# Reshaping a nanobody against a pentapeptide repeat protein

A phenylalanine sits in a loop near the C-terminal end of a pentapeptide repeat-containing protein from Acaryochloris. With nearby hydrophobic residues and a proline-rich tail, it forms the site addressed here by a 126-residue nanobody.

Target sequence: MVRALLRFGSGNFDLLEILRGGPDAWNQWREENPNQEINLSGADLSGANLHSADLHNAKLSSAKLNGADLRSADLSDAKLNDANLTRAKLSSAKLNNANLVGANLFGAHLFNTDFTNVNLRRAELFGAILFEETKIDPKWLPKPHPR

Starting nanobody: QVQLVESGGGLVQAGDSLRLSCAASGRISSFSAMGWFRQALGKEREFVAVIIRIDDSTYYTDSVKGRFTISRDNAKNTVYLQMNSLKPEDTAVYYCARQGYLNFETLFEADGYDYWGQGTQVTVSS

Structure prediction before any mutation:
Amino acid sequence: MVRALLRFGSGNFDLLEILRGGPDAWNQWREENPNQEINLSGADLSGANLHSADLHNAKLSSAKLNGADLRSADLSDAKLNDANLTRAKLSSAKLNNANLVGANLFGAHLFNTDFTNVNLRRAELFGAILFEETKIDPKWLPKPHPR
Amino acid sequence: QVQLVESGGGLVQAGDSLRLSCAASGRISSFSAMGWFRQALGKEREFVAVIIRIDDSTYYTDSVKGRFTISRDNAKNTVYLQMNSLKPEDTAVYYCARQGYLNFETLFEADGYDYWGQGTQVTVSS
């Protein structure tokens, strides 16, 4: 797993190390550091346990989140441009107001997922699994062509 | 417990119309796809038509476009297949099917469907 690069002004935290402590430790750290910018752009978080993680406002552009457990995570207002969310578990996740332009959601589990006011332009939803109470504007749904 | 019950099949002449019905029991998510597959003797089950509950979008296999119309009744949890201008090639057992979860990748594949009716025979003589 490659380490996320910490930006100047972020207080020199190793965000991946904090995340490795699990989502409860991450959430406690977030409560203790409420004004800390969360820059995980390009981070390899594939398969990560992010269950219930507080990732609101996080910068996750081009992050690898394939197969990640994001159930009940708060990704509201997150920047997920071009992120790899293939097969991510997003049940009960909050993605309201997120930027998902170009994100890959192939095979993602979208049960009770909140996509209110998202930008899904060029996002891949073709293989996503949608069910029960997912909040998504139907305009973003794929228009497949049968043979 | 979901059950699907088809009705409306029968023996007709080429050029005739038939209307198939499929009544679904149980709770149906707004992210439900319900549709029709058919199986002719000696052939694999093939996609015919599907309607997606959330936006009433419809899709058809090419061989039935312009002749068959899928629709649903919001009050009765029932999906219909209106089959016009029937041809002998339409002879098959017609199955109602439902995806438990909406998945656009498998929308036109029998393997993508979790619930099936018993089938109703449609026979079109020349």
């Amino acid at each position: 797993m490659v380490r996320a690069l910490l930006r100047f002004g972020s207080g020199n935290f190793d965000l991946l190390e904090i995340l490795r402590g699990g989502p409860d430790a991450w959430n406690q750290w977030r409560e203790e550091n409420p004004n800390q910018e969360i820059n995980l752009s390009g981070a390899d978080l594939s398969g990560a346990n992010l269950h219930s993680a507080d990732l609101h406002n996080a910068k996750l552009s081009s992050a690898k989140l394939n197969g990640a457990d994001l159930r009940s995570a708060d990704l509201s207002d997150a920047k997920l441009n071009d992120a790899n969310l293939t097969r991510a578990k997003l049940s009960s996740a909050k993605l309201n107001n997120a930027n998902l332009v170009g994100a890959n959601l192939f095979g993602a589990h979208l049960f009770n997922t909140d996509f209110t006011n998202v930008n899904l332009r060029r996002a891949e939803l073709f293989g996503a699994i949608l069910f029960e109470e997912t909040k998504i504007d139907p305009k973003w749904l794929p228009k497949p062509h049968p043979r | 417990q979901v059950q699907l019950v088809e009705s409306g099949g029968g023996l007709v002449q080429a050029g005739d119309s038939l209307r198939l019905s499929c009544a679904a029991s149980g709770r149906i998510s707004s992210f439900s796809a319900m549709g029709w597959f058919r199986q002719a003797l000696g052939k694999e089950r093939e996609f015919v038509a599907v309607i997606i509950r959330i936006d009433d979008s419809t899709y058809y296999t090419d061989s039935v476009k312009g002749r068959f119309t899928i629709s649903r009744d919001n009050a009765k949890n029932t999906v219909y297949l209106q089959m016009n201008s029937l041809k002998p090639e339409d002879t098959a057992v017609y199955y109602c099917a439902r995806q438990g979860y909406l998945n656009f990748e498998t929308l036109f594949e029998a393997d993508g469907y979790d619930y099936w009716g018993q089938g109703t025979q449609v026979t079109v003589s020349s």

Residues are numbered sequentially along each chain, without an antibody numbering scheme. All structures and outcomes are computed, and none has been checked by experiment.

At the start, the nanobody's CDR3 lies along target F126 through F131 and reaches the tail, while CDR1 meets the region around target E132. Each step makes one substitution in the baseline, the best nanobody so far, and is judged against it.

## Step 1: L102→I

L102 in CDR3 makes a backbone-to-backbone hydrogen bond with target L130. Isoleucine brings a large predicted gain and enters the baseline.

I102 keeps the bond and also rests against L130. Nanobody S32 and R53 now engage target E132, which nanobody R27 and S29 release, and S32 meets target F131. Branching near the backbone may steady the loop and improve the hydrophobic fit.

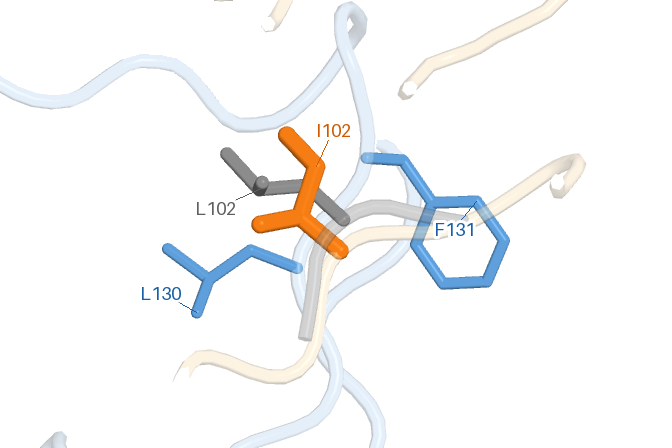
L102→I beside target L130 and F131, with the old side chain gray, the new one orange and target residues blue. These views use one predicted model apiece and draw its polar contacts as dashes; the description keeps to bonds found in a majority of the models.

## Step 2: I28→T

I28 in CDR1 has no lasting contact with the target. With threonine there, the predicted loss is large.

T28 makes no lasting contact either, but nanobody S32 leaves target F131. The contacts explain little, though isoleucine may support the shape of CDR1.

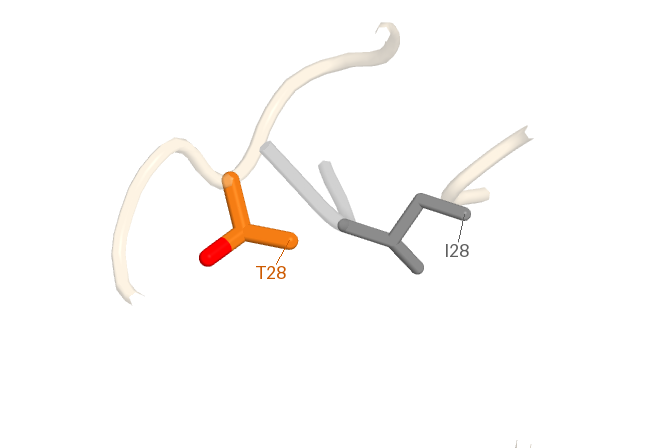
I28→T, with no target residue near enough to draw.

## Step 3: R53→L

R53 in CDR2 lies against target E132 and forms a salt bridge with it. Leucine causes a large predicted loss.

L53 has no stable partner, and nanobody S32 and I102 also lose contacts. Nanobody R27 takes up a salt bridge with E132, apparently a poor replacement for the charge at position 53.

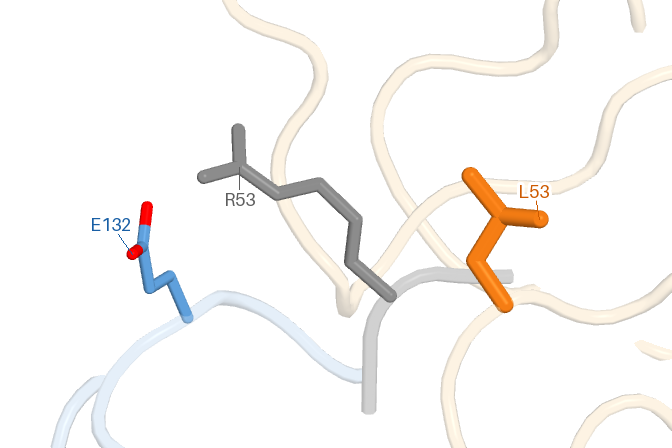
R53→L beside target E132.

## Step 4: G100→E

G100 in CDR3 only grazes target F131. Glutamate leads to a large predicted loss.

The variant cannot be placed reliably on the target, so its contacts are unknown. A charged side chain may not fit here, or the loop may need glycine's backbone freedom.

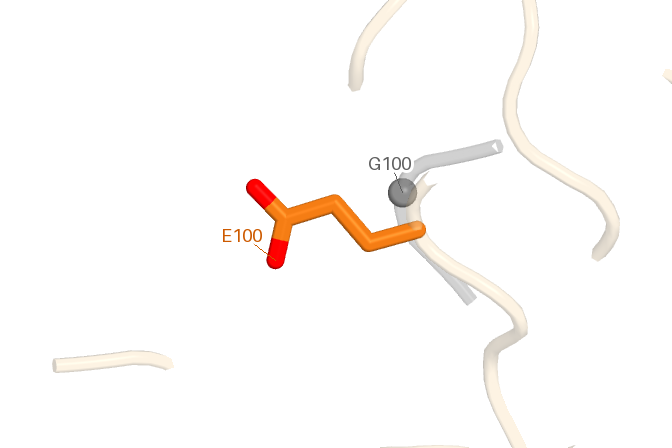
G100→E laid onto the baseline's pose, with no target residue near enough to draw.

## Step 5: E105→L

E105 in CDR3 rests against target F106 and F126, and its backbone hydrogen-bonds to that of F126. Leucine gives a large predicted loss.

L105 touches both rings and target G127, but the hydrogen bond disappears, as does nanobody F104's contact with target L141. Aromatic neighbours do not guarantee that a more hydrophobic side chain helps.

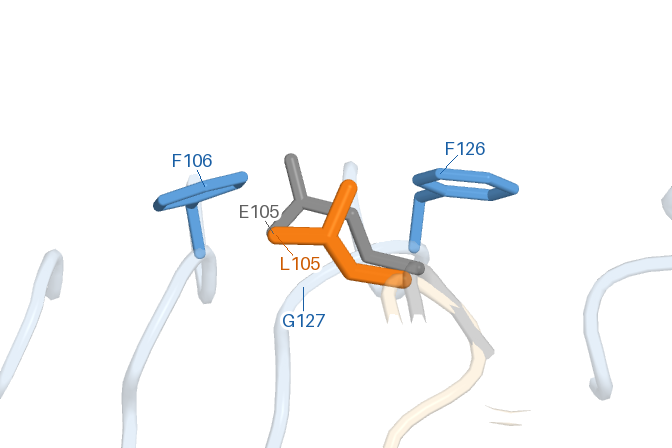
E105→L with target F106, F126 and G127.

## Step 6: Y101→M

Y101 in CDR3 sits against target I129 and F131. A large predicted loss follows the switch to methionine.

M101 keeps both partners and adds target F111, yet nanobody S32 and R53 lose contacts around target E132. A rigid ring may organize this region better than a flexible chain.

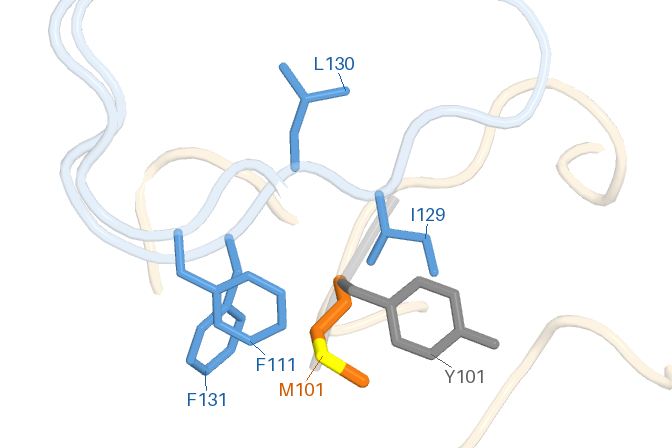
Y101→M among target F111, I129, L130 and F131.

## Step 7: N103→I

N103 in CDR3 touches target G127 and I129. Isoleucine yields a clear predicted gain, and the baseline now carries I102 and I103.

The partners stay the same, so the likely reason is chemical: a hydrocarbon side chain suits this nonpolar surface better than an amide, which is costly to strip of water.

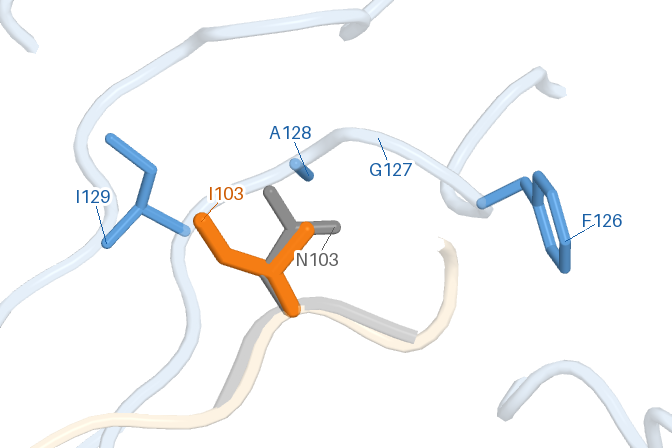
N103→I along target F126 through I129.

## Step 8: R53→L alongside I103

In the updated baseline, R53 still forms its salt bridge with target E132. Leucine again produces a large predicted loss.

L53 finds no partner, and nanobody I54 and D55 part from target I136 and L141, respectively. The same result in two backgrounds strengthens the case for the charge pair.

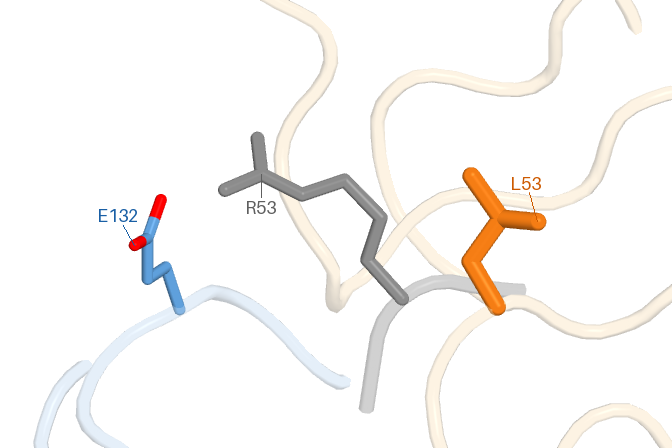
R53→L near target E132.

## Step 9: E105→I

E105 contacts target F106 and F126, with its backbone bond to F126. For isoleucine, the predicted loss is large.

I105 preserves all of this and adds target G127, while nanobody I54 and D55 each lose a contact. A broken hydrogen bond therefore cannot be the general explanation at this position.

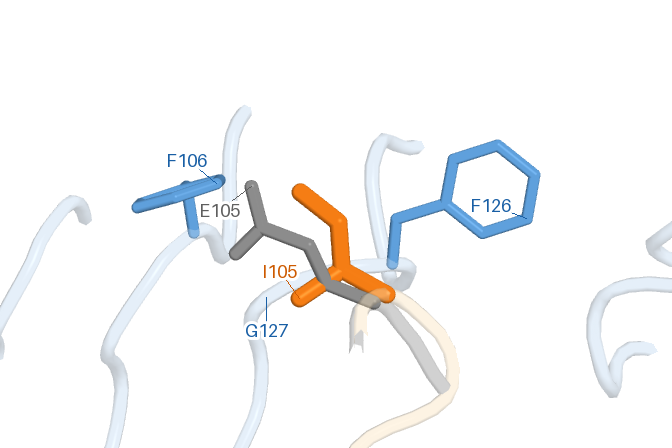
E105→I with target F106, F126 and G127.

## Step 10: I54→W

I54 in CDR2 nestles against target T134, I136 and L141. Tryptophan results in a large predicted loss.

No trustworthy arrangement of the complex emerges. The double ring is probably too bulky for a space that accommodates isoleucine.

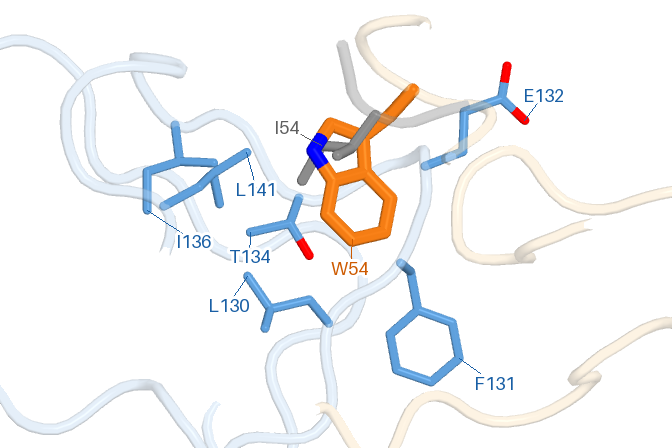
I54→W laid onto the baseline's pose, among target L130, F131, E132, T134, I136 and L141.

## Step 11: A110→P

A110 in CDR3 makes no persistent target contact. Proline leaves the prediction essentially unchanged, and the baseline keeps alanine.

P110 also stays off the target. The loop seems to tolerate a constrained backbone here without benefiting.

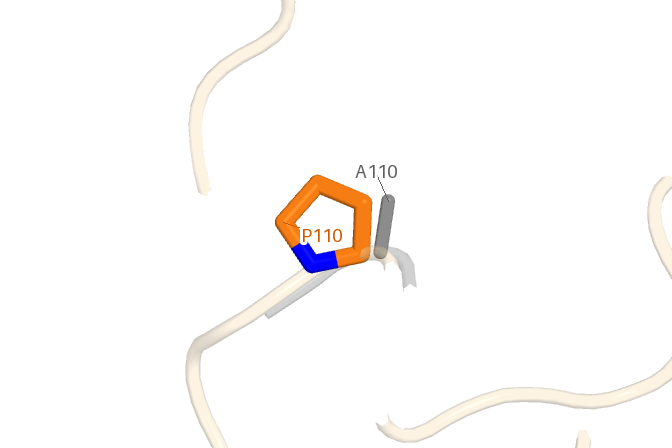
A110→P, with no target residue near enough to draw.

## Step 12: F104→I

F104 in CDR3 touches target F126, L130, L141, P142 and P144, and shares a backbone hydrogen bond with F126. Isoleucine incurs a large predicted loss.

The variant's position on the target becomes uncertain. A shorter, branched side chain probably cannot span the surface that the ring covers.

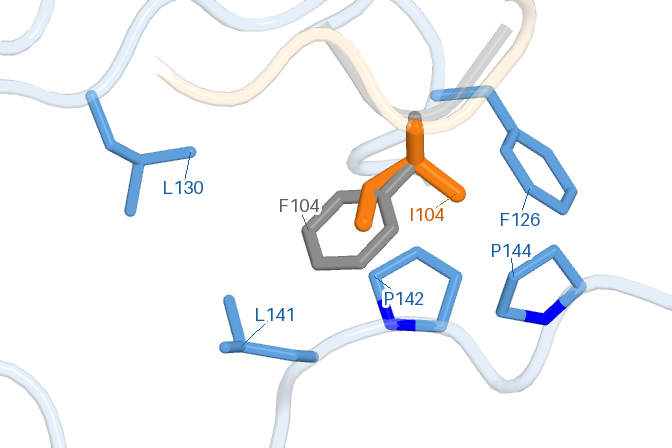
F104→I among target F126, L130, L141, P142 and P144.

## Step 13: Y59→G

Y59 in CDR2 lies against target P144. Removing its side chain gives a large predicted loss.

G59 scarcely reaches P144, and the nanobody shifts. Its F47 leaves target P146, and its S32 and R53 lose contacts with target E132. Aromatic rings stack well on proline, and this pairing may set the nanobody's orientation.

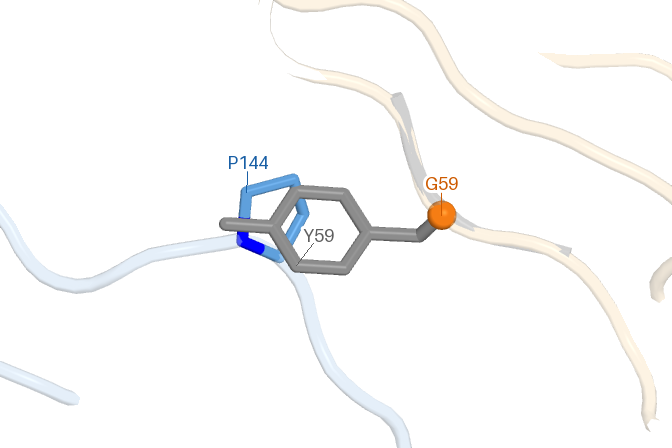
Y59→G near target P144, with the old binder laid onto the new pose.

## Step 14: F104→M

The baseline's F104 bridges the target's F126 loop and its tail. With methionine comes a large predicted loss.

M104 retains only target P142 and P144 and loses the backbone bond. New contacts from nanobody E105, L107 and F108 do not compensate. As with isoleucine, hydrophobicity seems insufficient without the broad, flat ring.

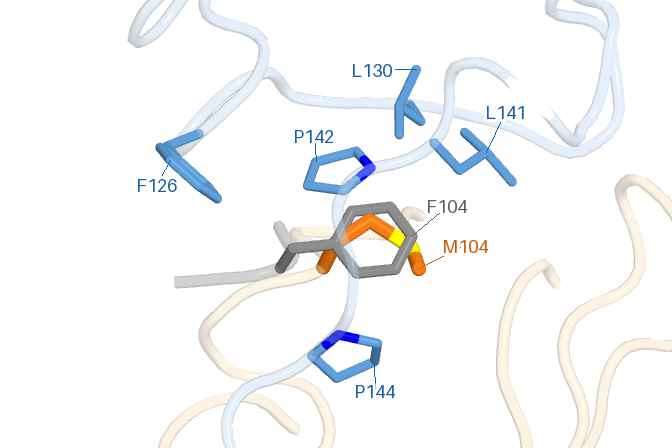
F104→M among target F126, L130, L141, P142 and P144.

## Step 15: Y59→D

Y59 offers its ring to target P144. Aspartate in its place means a large predicted loss.

The complex cannot be modelled with confidence. A short, charged side chain is presumably a poor partner for proline's nonpolar face.

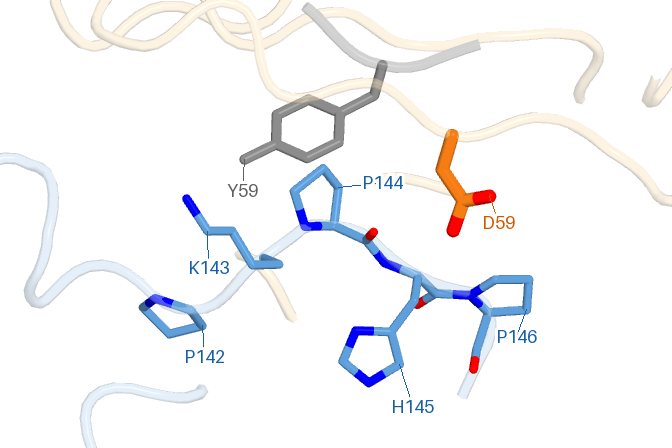
Y59→D beside target P142 through P146.

## Step 16: E105→F

E105 lies against target F106 and F126. Phenylalanine there shows a large predicted loss.

F105 keeps the backbone bond and the contact with F126 but loses F106, and nanobody I54 leaves target I136. All three hydrophobic replacements fare poorly, suggesting that glutamate's charge or polarity matters, although the contacts do not reveal why.

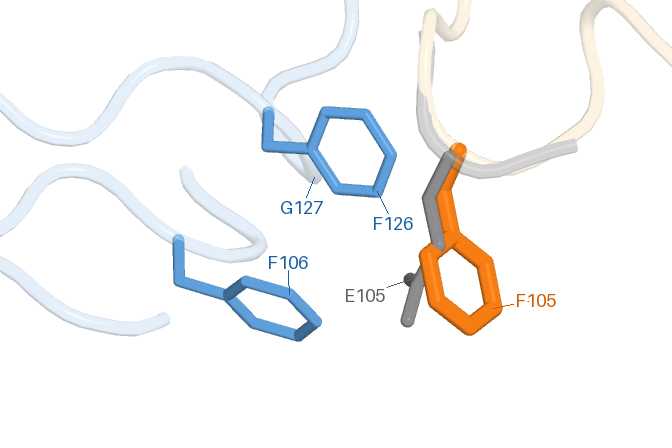
E105→F with target F106, F126 and G127.

## Step 17: Y59→T

Y59 meets the target's tail at P144. The predicted loss with threonine is large.

T59 touches target P146 instead, and nanobody R53 loses its salt bridge with target E132. Like glycine and aspartate, threonine lacks the ring that appears to hold the nanobody in place.

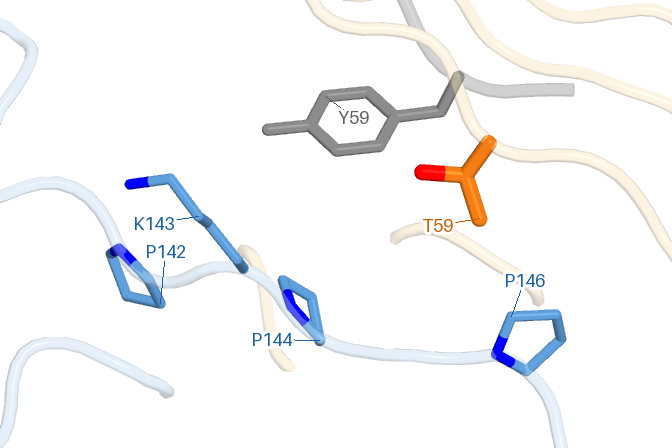
Y59→T beside target P142, K143, P144 and P146.

## The resulting design

The best design combines L102→I and N103→I. It shows a large predicted gain over the start, and its interface is modelled with confidence.

Final nanobody: QVQLVESGGGLVQAGDSLRLSCAASGRISSFSAMGWFRQALGKEREFVAVIIRIDDSTYYTDSVKGRFTISRDNAKNTVYLQMNSLKPEDTAVYYCARQGYIIFETLFEADGYDYWGQGTQVTVSS

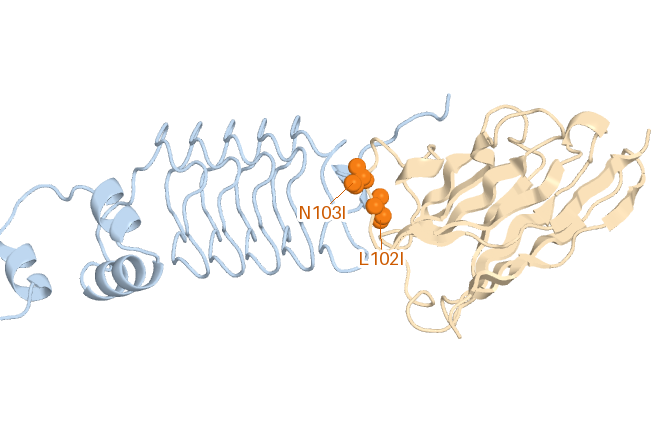
The whole final complex, with the target pale blue, the binder pale orange and the substituted side chains as orange spheres.

## What this target wants

The predictions favor a CDR3 that hydrogen-bonds to the target's backbone at F126 and L130. Along that stretch, they prefer aromatic rings at nanobody positions 101 and 104, branched hydrophobic side chains at 102 and 103, and glutamate at 105.

In CDR2, they favor arginine at 53 to pair with target E132, a compact hydrophobic residue at 54, and tyrosine at 59 against target P144. Nanobody F47 and F108 also cover the tail, though neither is varied here.

The predictions argue against removing the rings or the salt bridge, adding bulk at 54, and making 105 hydrophobic. They also favor keeping nanobody G100 and I28, which seem to matter despite little or no direct contact.